# Changing a nanobody against a Chitinophagaceae peptidase

The target is a peptidase S24/S26A/S26B/S26C domain-containing protein from a Chitinophagaceae bacterium.

Target sequence: MLINLAFKMPAMNQISEIAHTVNRELATGNSSTRLLKMNGSSMVADGIKDGDILIVEENFKEVNGKIILARLEGMLLVRRMELQGRRMRLLSGGNYFAPLEVDPYADFKILGIVQFVMHPL

Starting nanobody, numbered sequentially along the chain: EVQLVESGGGLVQAGGSLRLSCAASGFTVSRAYTYWYRQAPGKEREWVAAIYSSGRTYYADSVKGRFTISRDNSKNTVYLQMNSLKPEDTAVYYCNVVYQEGGGPAGDYWGQGTQVTVSS

Predicted starting complex, target first:
């Protein structure tokens, strides 16, 4: 159910900030799609290699199980989101498969969902 | 270039203490997230403790009250103080750093690990 994102997301005012950002992008006539270059091998088991171009959709609803672009305590991360009850974990698909626990009071903002990956030749 | 070197492991009797060190080079530990993980033989690597760039710390339930993660910025080193050690704490302990060097997403970096053995 779409509303369950709020239970597993940061505080409600942070959700409002995400909505504001999306609305500004729509008002400019820009697509809600962003491109960025992948750094590192943290997601190699999910088919994302260092230097790949990620196509990120900033207009998102359901995040569980998706590969997300997020900011955690000021740091930009690409991880698979896992929501299990109240626990929020960011999963890496690299050589070391240790979940990254997200404390409920951490400064955490989901910026978008990675929909496609382009492998430069 | 990012390098992480763990040290301070060894053999200790149950109830004893050890302090692990993760000495970092190629970045500033106060600008990174540092995690301690451990891996016992035949088990998956599990998270133990974290210190964020803000200085906030978090712990796995199995180690709360016994382990303390801390940071010394002058030595560019993160520590794991382990008290009241139990045989089940026996594992290779790994330092893991998440660090954003440029405008792209942060990368993961791992040390080679240090062995901790707790005898009964």
């Amino acid at each position: 159910m779409l509303i369950n994102l709020a239970f597993k997301m940061p505080a409600m005012n942070q959700i409002s900030e995400i909505a504001h950002t999306v609305n500004r992008e729509l008002a400019t006539g820009n697509s809600s799609t962003r491109l960025l270059k992948m750094n590192g091998s943290s997601m190699v088991a999910d088919g994302i290699k260092d230097g790949d171009i990620l196509i990120v959709e900033e207009n998102f609803k359901e995040v569980n199980g998706k590969i997300i672009l997020a900011r955690l305590e000021g740091m930009l991360l690409v991880r698979r989101m896992e929501l299990q009850g109240r626990r929020m974990r960011l999963l890496s698909g690299g050589n070391y498969f240790a979940p990254l626990e997200v404390d409920p009071y951490a400064d955490f903002k989901i910026l978008g969902i990675v929909q496609f990956v382009m492998h430069p030749l | 270039e990012v390098q992480l070197v763990e040290s301070g492991g060894g053999l200790v009797q149950a109830g004893g203490s050890l302090r692990l060190s993760c000495a970092a080079s190629g970045f500033t530990v106060s600008r990174a997230y540092t995690y301690w993980y451990r891996q016992a033989p035949g088990k998956e690597r599990e998270w133990v403790a974290a210190i964020y760039s803000s200085g906030r710390t978090y712990y796995a339930d199995s180690v709360k009250g016994r382990f303390t993660i801390s940071r010394d910025n002058s030595k560019n080193t993160v520590y794991l103080q382990m008290n009241s050690l139990k045989p089940e704490d026996t594992a290779v302990y790994y330092c893991n750093v998440v660090y954003q060097e440029g405008g792209g997403p942060a990368g993961d970096y791992w040390g080679q690990g240090t062995q901790v053995t707790v005898s009964s």

Every structure and binding effect here is a model's prediction, and none is a laboratory measurement.

## Round 1: Y33K

The binder's Y33, in CDR1, rests against target L72 and M75 and hydrogen-bonds to the L72 backbone. Is Y33K a predicted gain, loss or wash?

A large loss. The model can no longer place the binder reliably. Lysine probably makes a poor substitute because it trades a broad ring for a charge beside two hydrophobic side chains.

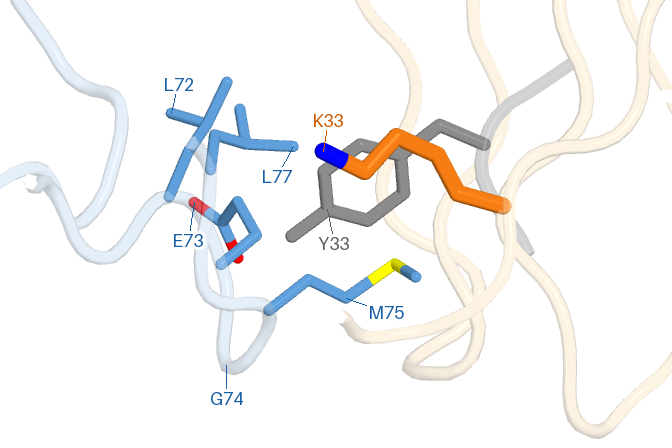
Y33K near target L72, E73 and M75, with the old side chain in gray, the new one in orange and target residues in blue. The close-ups each come from a single predicted structure, whose polar contacts are dashed; some don't hold up in repeat predictions, and the text doesn't count them.

## Round 2: Y33R and G103E

Arginine replaces the same tyrosine, while binder G103, a CDR3 residue that only grazes target L76, becomes glutamate. Does the pair rate as positive, negative or null for predicted affinity?

Strongly negative, most likely. No dependable binding mode emerges. This fits the idea that position 33 dislikes charge, though the glutamate could also be responsible.

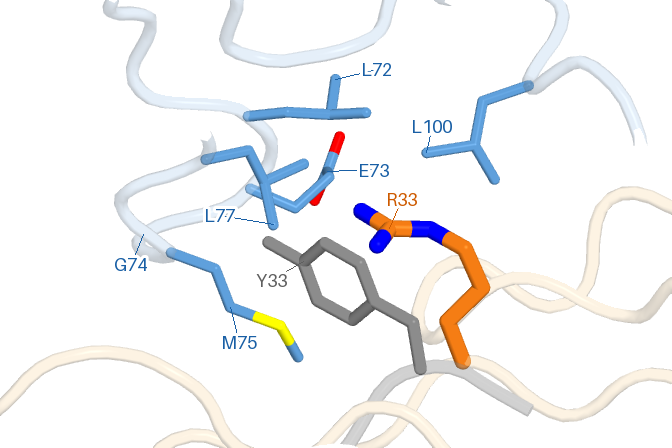
Y33R beside target L72, M75 and L100.

## Round 3: D108L

In the binder's CDR3, D108 forms a salt bridge with target R79. Is the target expected to be bound less tightly after D108L?

Yes, much less tightly, and the binder's placement becomes uncertain. Leucine is close to aspartate in size but cannot pair with arginine, so this single change suggests that the salt bridge is an important anchor.

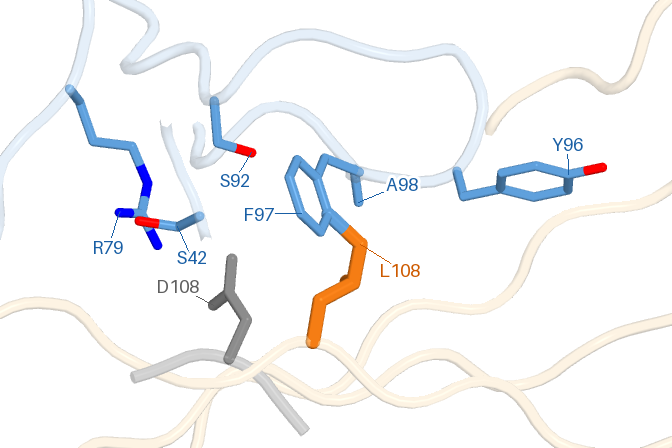
D108L with target R79, Y96 and F97.

## Round 4: Y33M, Y58N and P105Y

Binder Y33 sits on target L72 and M75, and Y58 in CDR2 just brushes target D103. In CDR3, P105 nestles against target L36, M38 and V78, with a backbone hydrogen bond to N39. With Y33M, Y58N and P105Y, is predicted binding tightened or loosened?

Seemingly neither, so the starting design remains the current lead. M33 keeps both hydrophobic contacts, N58 meets target D103, and Y105 lies against target M38, N39, L69 and L76. Binder V98 gains contact with target L100, while Q100 stops packing against target L76. Position 33 appears to accept a nonpolar replacement, although gains and losses may be cancelling.

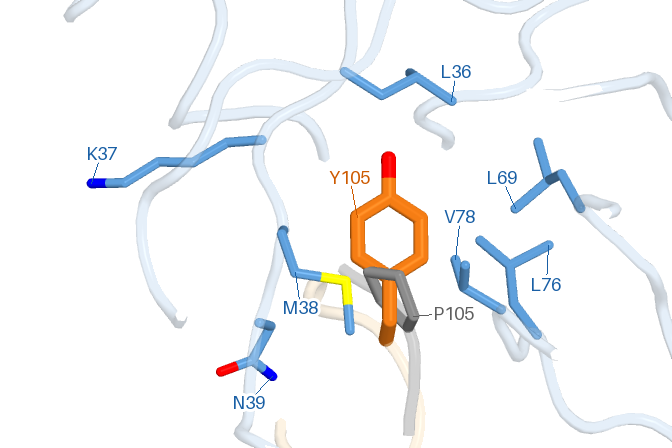
P105Y among target M38, N39, L69 and L76.

## Round 5: S54L and G103Y

Binder S54, in CDR2, has no lasting contact with the target, and G103 only skims target L76. In the model, do S54L and G103Y help or hurt?

They hurt, leaving no trustworthy arrangement of the two proteins. The old contacts are too sparse to explain why. One possibility is that a bulky side chain disturbs a loop that relied on a small residue.

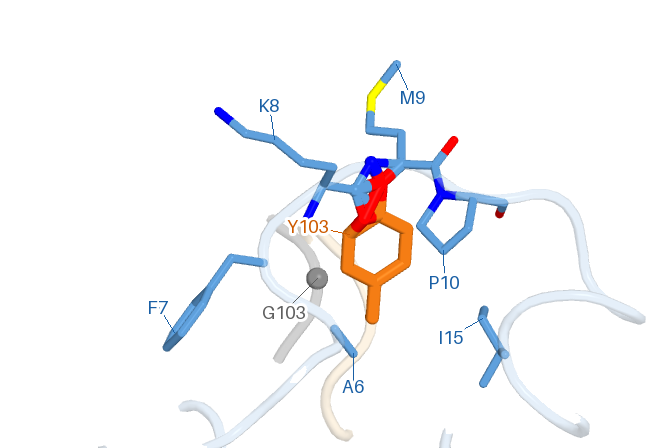
G103Y with target F7, M9 and P10.

## Round 6: A32I and A106M

Binder A32, in CDR1, lightly touches target M75. A106, in CDR3, packs against that methionine and shares a backbone-to-backbone hydrogen bond with target L76. Are A32I and A106M a computed gain, loss or wash?

A loss, and the model cannot settle on where the binder sits. Backbone pairing demands a close approach, which a longer side chain at 106 might obstruct. The isoleucine cannot be ruled out, however.

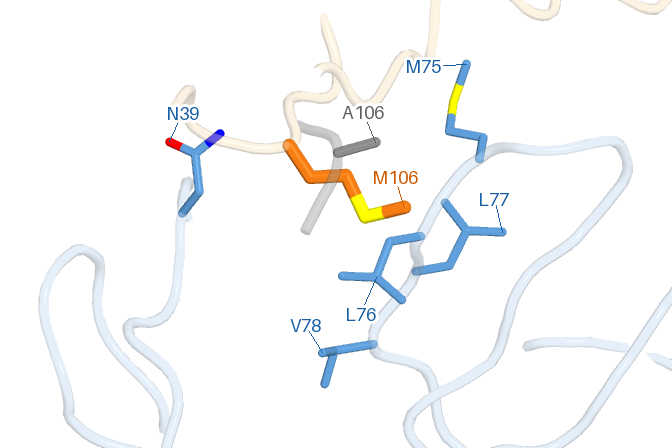
A106M near target M75 and L76, with the variant laid onto the earlier design's pose.

## Round 7: Y52F, V98G and D108N

Binder Y52, in CDR2, leans on target L72 and hydrogen-bonds to the E101 backbone. V98, in CDR3, is at the edge of contact with target M75, L77 and R79, and D108 pairs with that arginine. Are Y52F, V98G and D108N positive, negative or null for modelled affinity?

Very negative, most likely, with no convincing complex. The changes remove a hydroxyl, a hydrophobic side chain and a charge. Losing the charge at 108 echoes round 3, but any of the three could contribute.

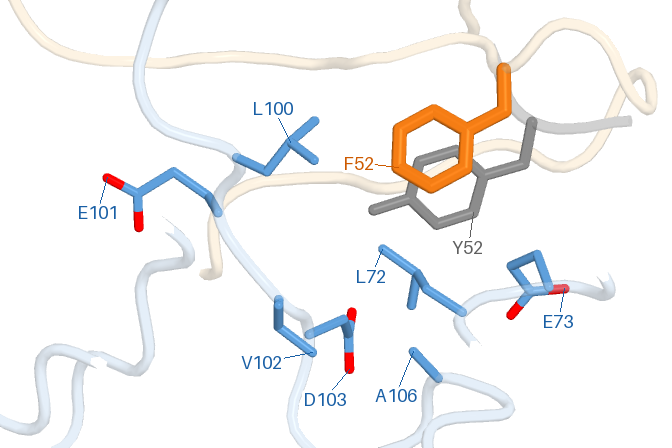
Y52F beside target L72, L100 and E101.

## Round 8: Y33D and P105L

Binder Y33 covers target L72 and M75, while P105 fills a spot by target L36, M38 and V78. Does the model expect a looser hold after Y33D and P105L?

Yes, far looser, and the docking is again unreliable. Aspartate would put a charge on a hydrophobic patch, next to the target's acidic E73. Giving up proline's rigidity may add to the cost.

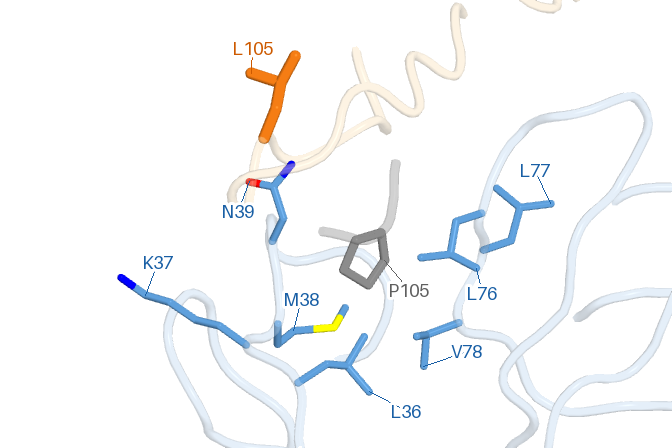
P105L near target L36, M38 and V78, with the variant laid onto the earlier design's pose.

## Round 9: Y33F, Y35V and Q100E

In CDR1, binder Y33 contacts target L72 and M75, and Y35 contacts target L100. In CDR3, binder Q100 lies against target L76 and hydrogen-bonds to its backbone. Do Y33F, Y35V and Q100E tighten or loosen predicted binding?

They tighten it greatly, by the look of it, and all three carry forward as the current lead. Binder E100 keeps the backbone hydrogen bond and adds a salt bridge to target R71. F33 still meets target L72, without the hydroxyl's hydrogen bond, and V35 still reaches target L100. The new charge pair is an appealing explanation, but the trimmed side chains could also allow a better fit.

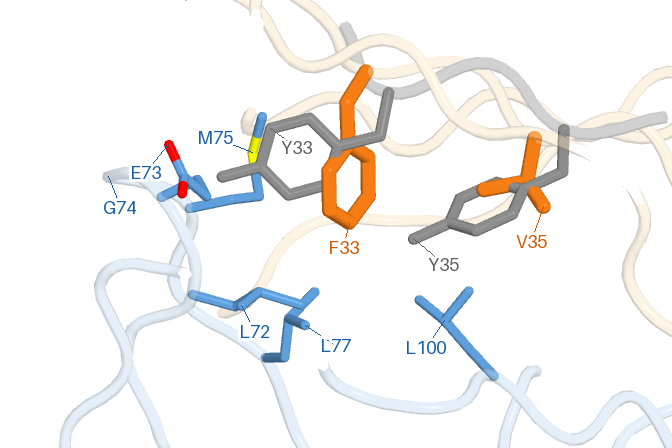
Y33F and Y35V with target L72, M75 and L100.

## Round 10: V98I

Binder V98 makes only glancing contact with target M75, L77 and R79. Does V98I help or hurt predicted binding?

It helps, and joins the current lead. I98 packs against target M75 and L100, although the binder's framework W110 loses contact with target Y96. Because this change comes alone, it earns the credit: one extra carbon probably fills a gap between hydrophobic surfaces.

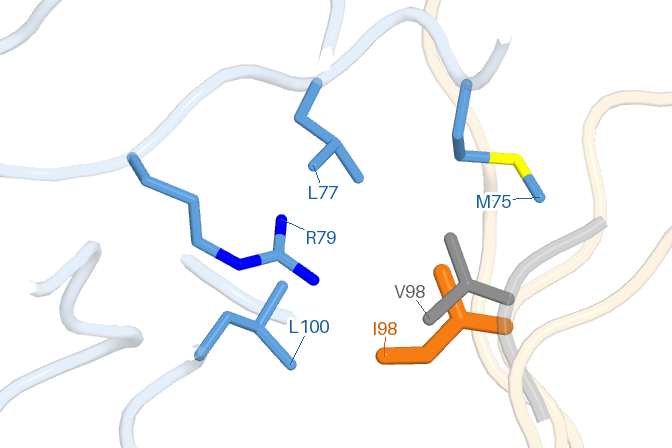
V98I among target M75, L77, R79 and L100.

## Round 11: Y52R and G107A

In the current lead, binder Y52 touches target L100 and hydrogen-bonds to the E101 backbone. G107, in CDR3, hardly reaches target N39. Do Y52R and G107A make a predicted gain, loss or wash?

A gain, and both enter the current lead. R52 keeps the backbone hydrogen bond and forms a salt bridge with target E73, while binder R56 gives up its own bridge to that glutamate. A107 now rests on target N39, and P105 picks up target L76. Arginine plausibly suits this acidic edge, and alanine may steady the loop, but their shares cannot be separated.

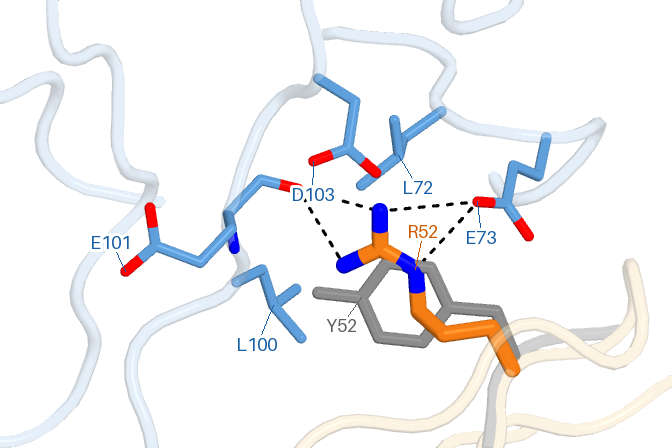
Y52R near target E73, E101 and D103.

## Round 12: F33R, P105Q and A107T

Binder F33 now contacts target L72, E73, M75 and L100. P105 sits against target L36, M38 and L76 through V78, and A107 against target N39. Are F33R, P105Q and A107T positive, negative or null for computed affinity?

Heavily negative, most likely, and the model loses its grip on the binder's position. Two largely hydrophobic patches receive polar side chains at once, which probably outweighs any attraction between R33 and target E73.

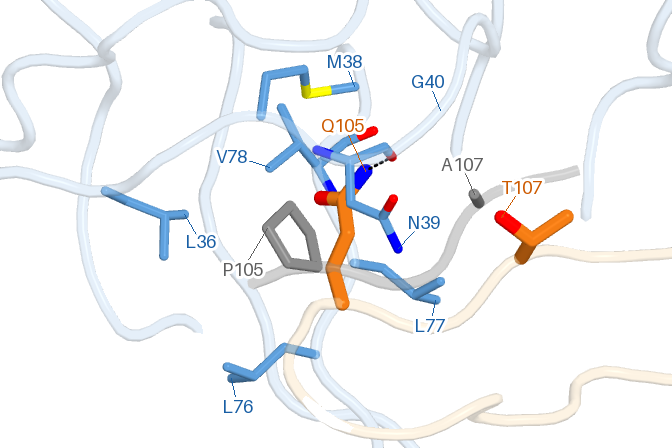
P105Q and A107T with target L36, M38, N39 and L76.

## Round 13: F33Y, R52F and I98V

Binder F33 and I98 both touch target L100, while R52 bonds to target E73 and the E101 backbone. Is the target predicted to be held less tightly after F33Y, R52F and I98V?

Yes, far less tightly. Y33 contacts target M75, L77 and L100 but leaves L72, and V98 returns to glancing contacts. F52 lies against target L72 and E73 with neither of arginine's polar bonds, and binder S53 loses its hydrogen bond to the E73 backbone. Weakening this polar network while undoing round 10 probably accounts for much of the drop.

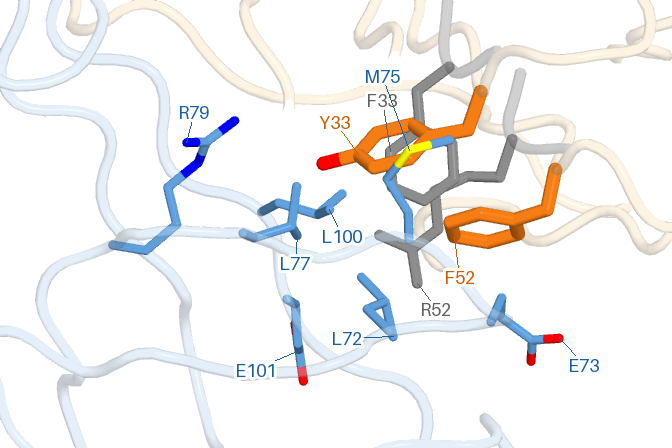
F33Y and R52F beside target L72, E73, M75 and L100.

## Round 14: A32K and I98W

Binder A32 grazes target M75, and I98 presses on target L100. With A32K and I98W, is modelled binding tightened or loosened?

Loosened a great deal, by the look of it. K32 still only skims target M75, while W98 meets target F97 and the whole binder shifts. F33 loses target L100, and framework Y37 loses both target F97 and its hydrogen bond to the A98 backbone. Tryptophan seems too large for the space, though the lysine may play a part.

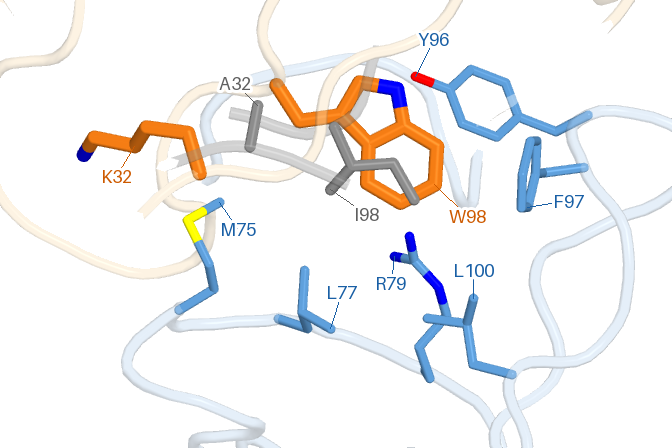
I98W and A32K with target M75, F97 and L100.

## Round 15: R52F, R56H and G103P

In CDR2, binder R52 and R56 form salt bridges with target E73 and D103, respectively. Binder G103 lightly touches target K37 and N39. Are R52F, R56H and G103P expected to help or hurt?

They hurt badly. F52 rests on target L72 and E73, H56 hydrogen-bonds to E73, and the P103 backbone bonds to target N39. Both salt bridges are gone, however, as are the contacts of framework W47 with target A98 and P99. The new bonds apparently cannot make up for that.

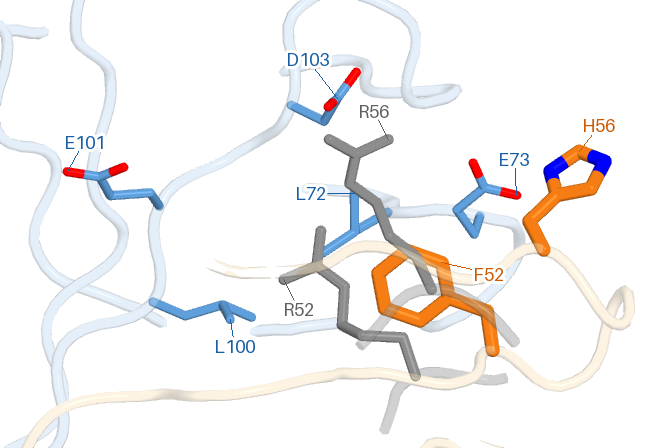
R52F and R56H near target E73, E101 and D103.

## Round 16: G102P and A107P

In the binder's CDR3, G102 brushes target N39 and A107 packs against it. Are G102P and A107P a predicted gain, loss or wash?

A large loss, with no reliable placement for the binder. Proline restricts the backbone and removes its amide hydrogen, so either change might keep the loop from adopting its bound shape.

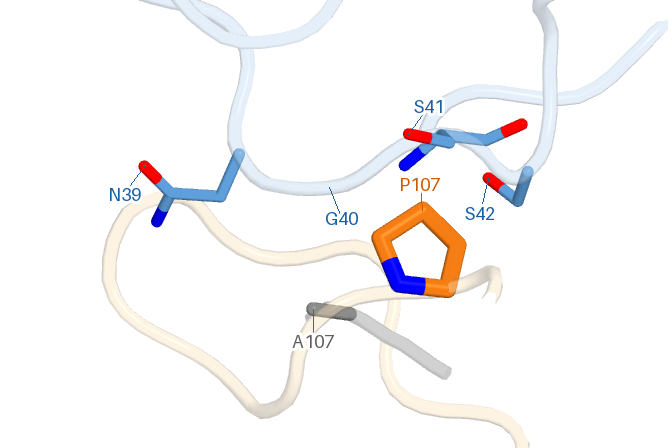
A107P beside target N39 and G40, with the variant laid onto the earlier design's pose.

## Round 17: I98E and P105Y

Binder I98 contacts target L100, and P105 spans target L36, M38 and L76 through V78 while its backbone bonds to N39. Do I98E and P105Y rate as positive, negative or null for predicted affinity?

Sharply negative, most likely. E98 forms a salt bridge with target R79, but binder D108 loses its own, so hydrophobic packing is surrendered for no additional bridge. Y105 retains only target L36 and L76. Since P105Y also appears in the neutral round 4, the glutamate is the stronger suspect, though the surrounding design differs.

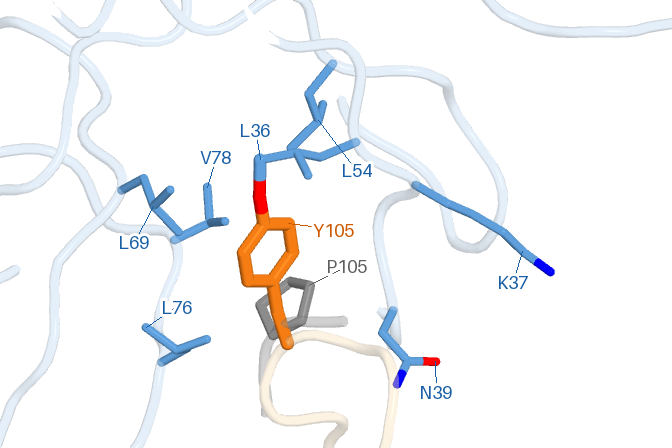
P105Y among target L36, N39, L76 and V78.

## What this target wants from a binder

The best design is the one from round 11, carrying Y33F, Y35V, Y52R, V98I, Q100E and G107A. It is predicted to bind far better than the starting nanobody, with a confidently modelled interface.

Final sequence: EVQLVESGGGLVQAGGSLRLSCAASGFTVSRAFTVWYRQAPGKEREWVAAIRSSGRTYYADSVKGRFTISRDNSKNTVYLQMNSLKPEDTAVYYCNVIYEEGGGPAADYWGQGTQVTVSS

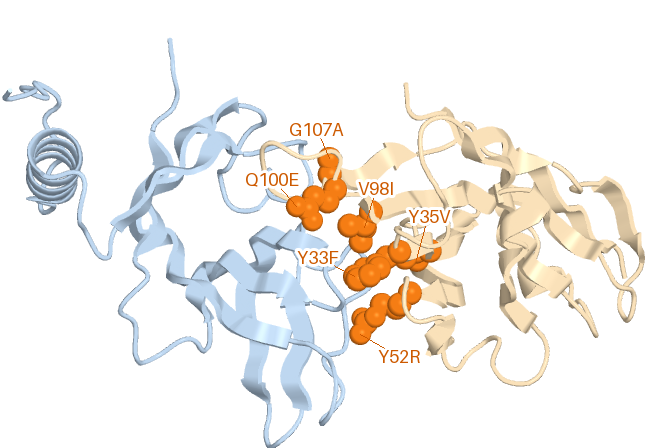
The final complex, with the target in pale blue, the binder in pale orange and side chains that differ from the start as orange spheres.

The predictions favor a hydrophobic center of well-matched size. Binder F33 covers target L72, M75 and L100, and isoleucine outperforms valine at 98. Binder V35, Y37, W47 and W110 add nonpolar contacts along target F97 to P99.

Around that center, they favor complementary charges: acidic binder residues at 100 and 108 for target R71 and R79, and arginines at 52 and 56 for target E73 and D103. Binder S53, S54 and Y58 add hydrogen bonds along the same acidic edge. In CDR3, the favored arrangement is a compact P105, A106 and A107, with backbone bonds to target N39 and L76.

The predictions argue against charge at binder position 33, a very large or charged residue at 98, phenylalanine at 52, losing the acid at 108, and extra prolines in CDR3. Most of these warnings come from combined changes, so the firmest lessons are those tested alone: avoid lysine at 33, keep aspartate at 108, and prefer isoleucine to valine at 98.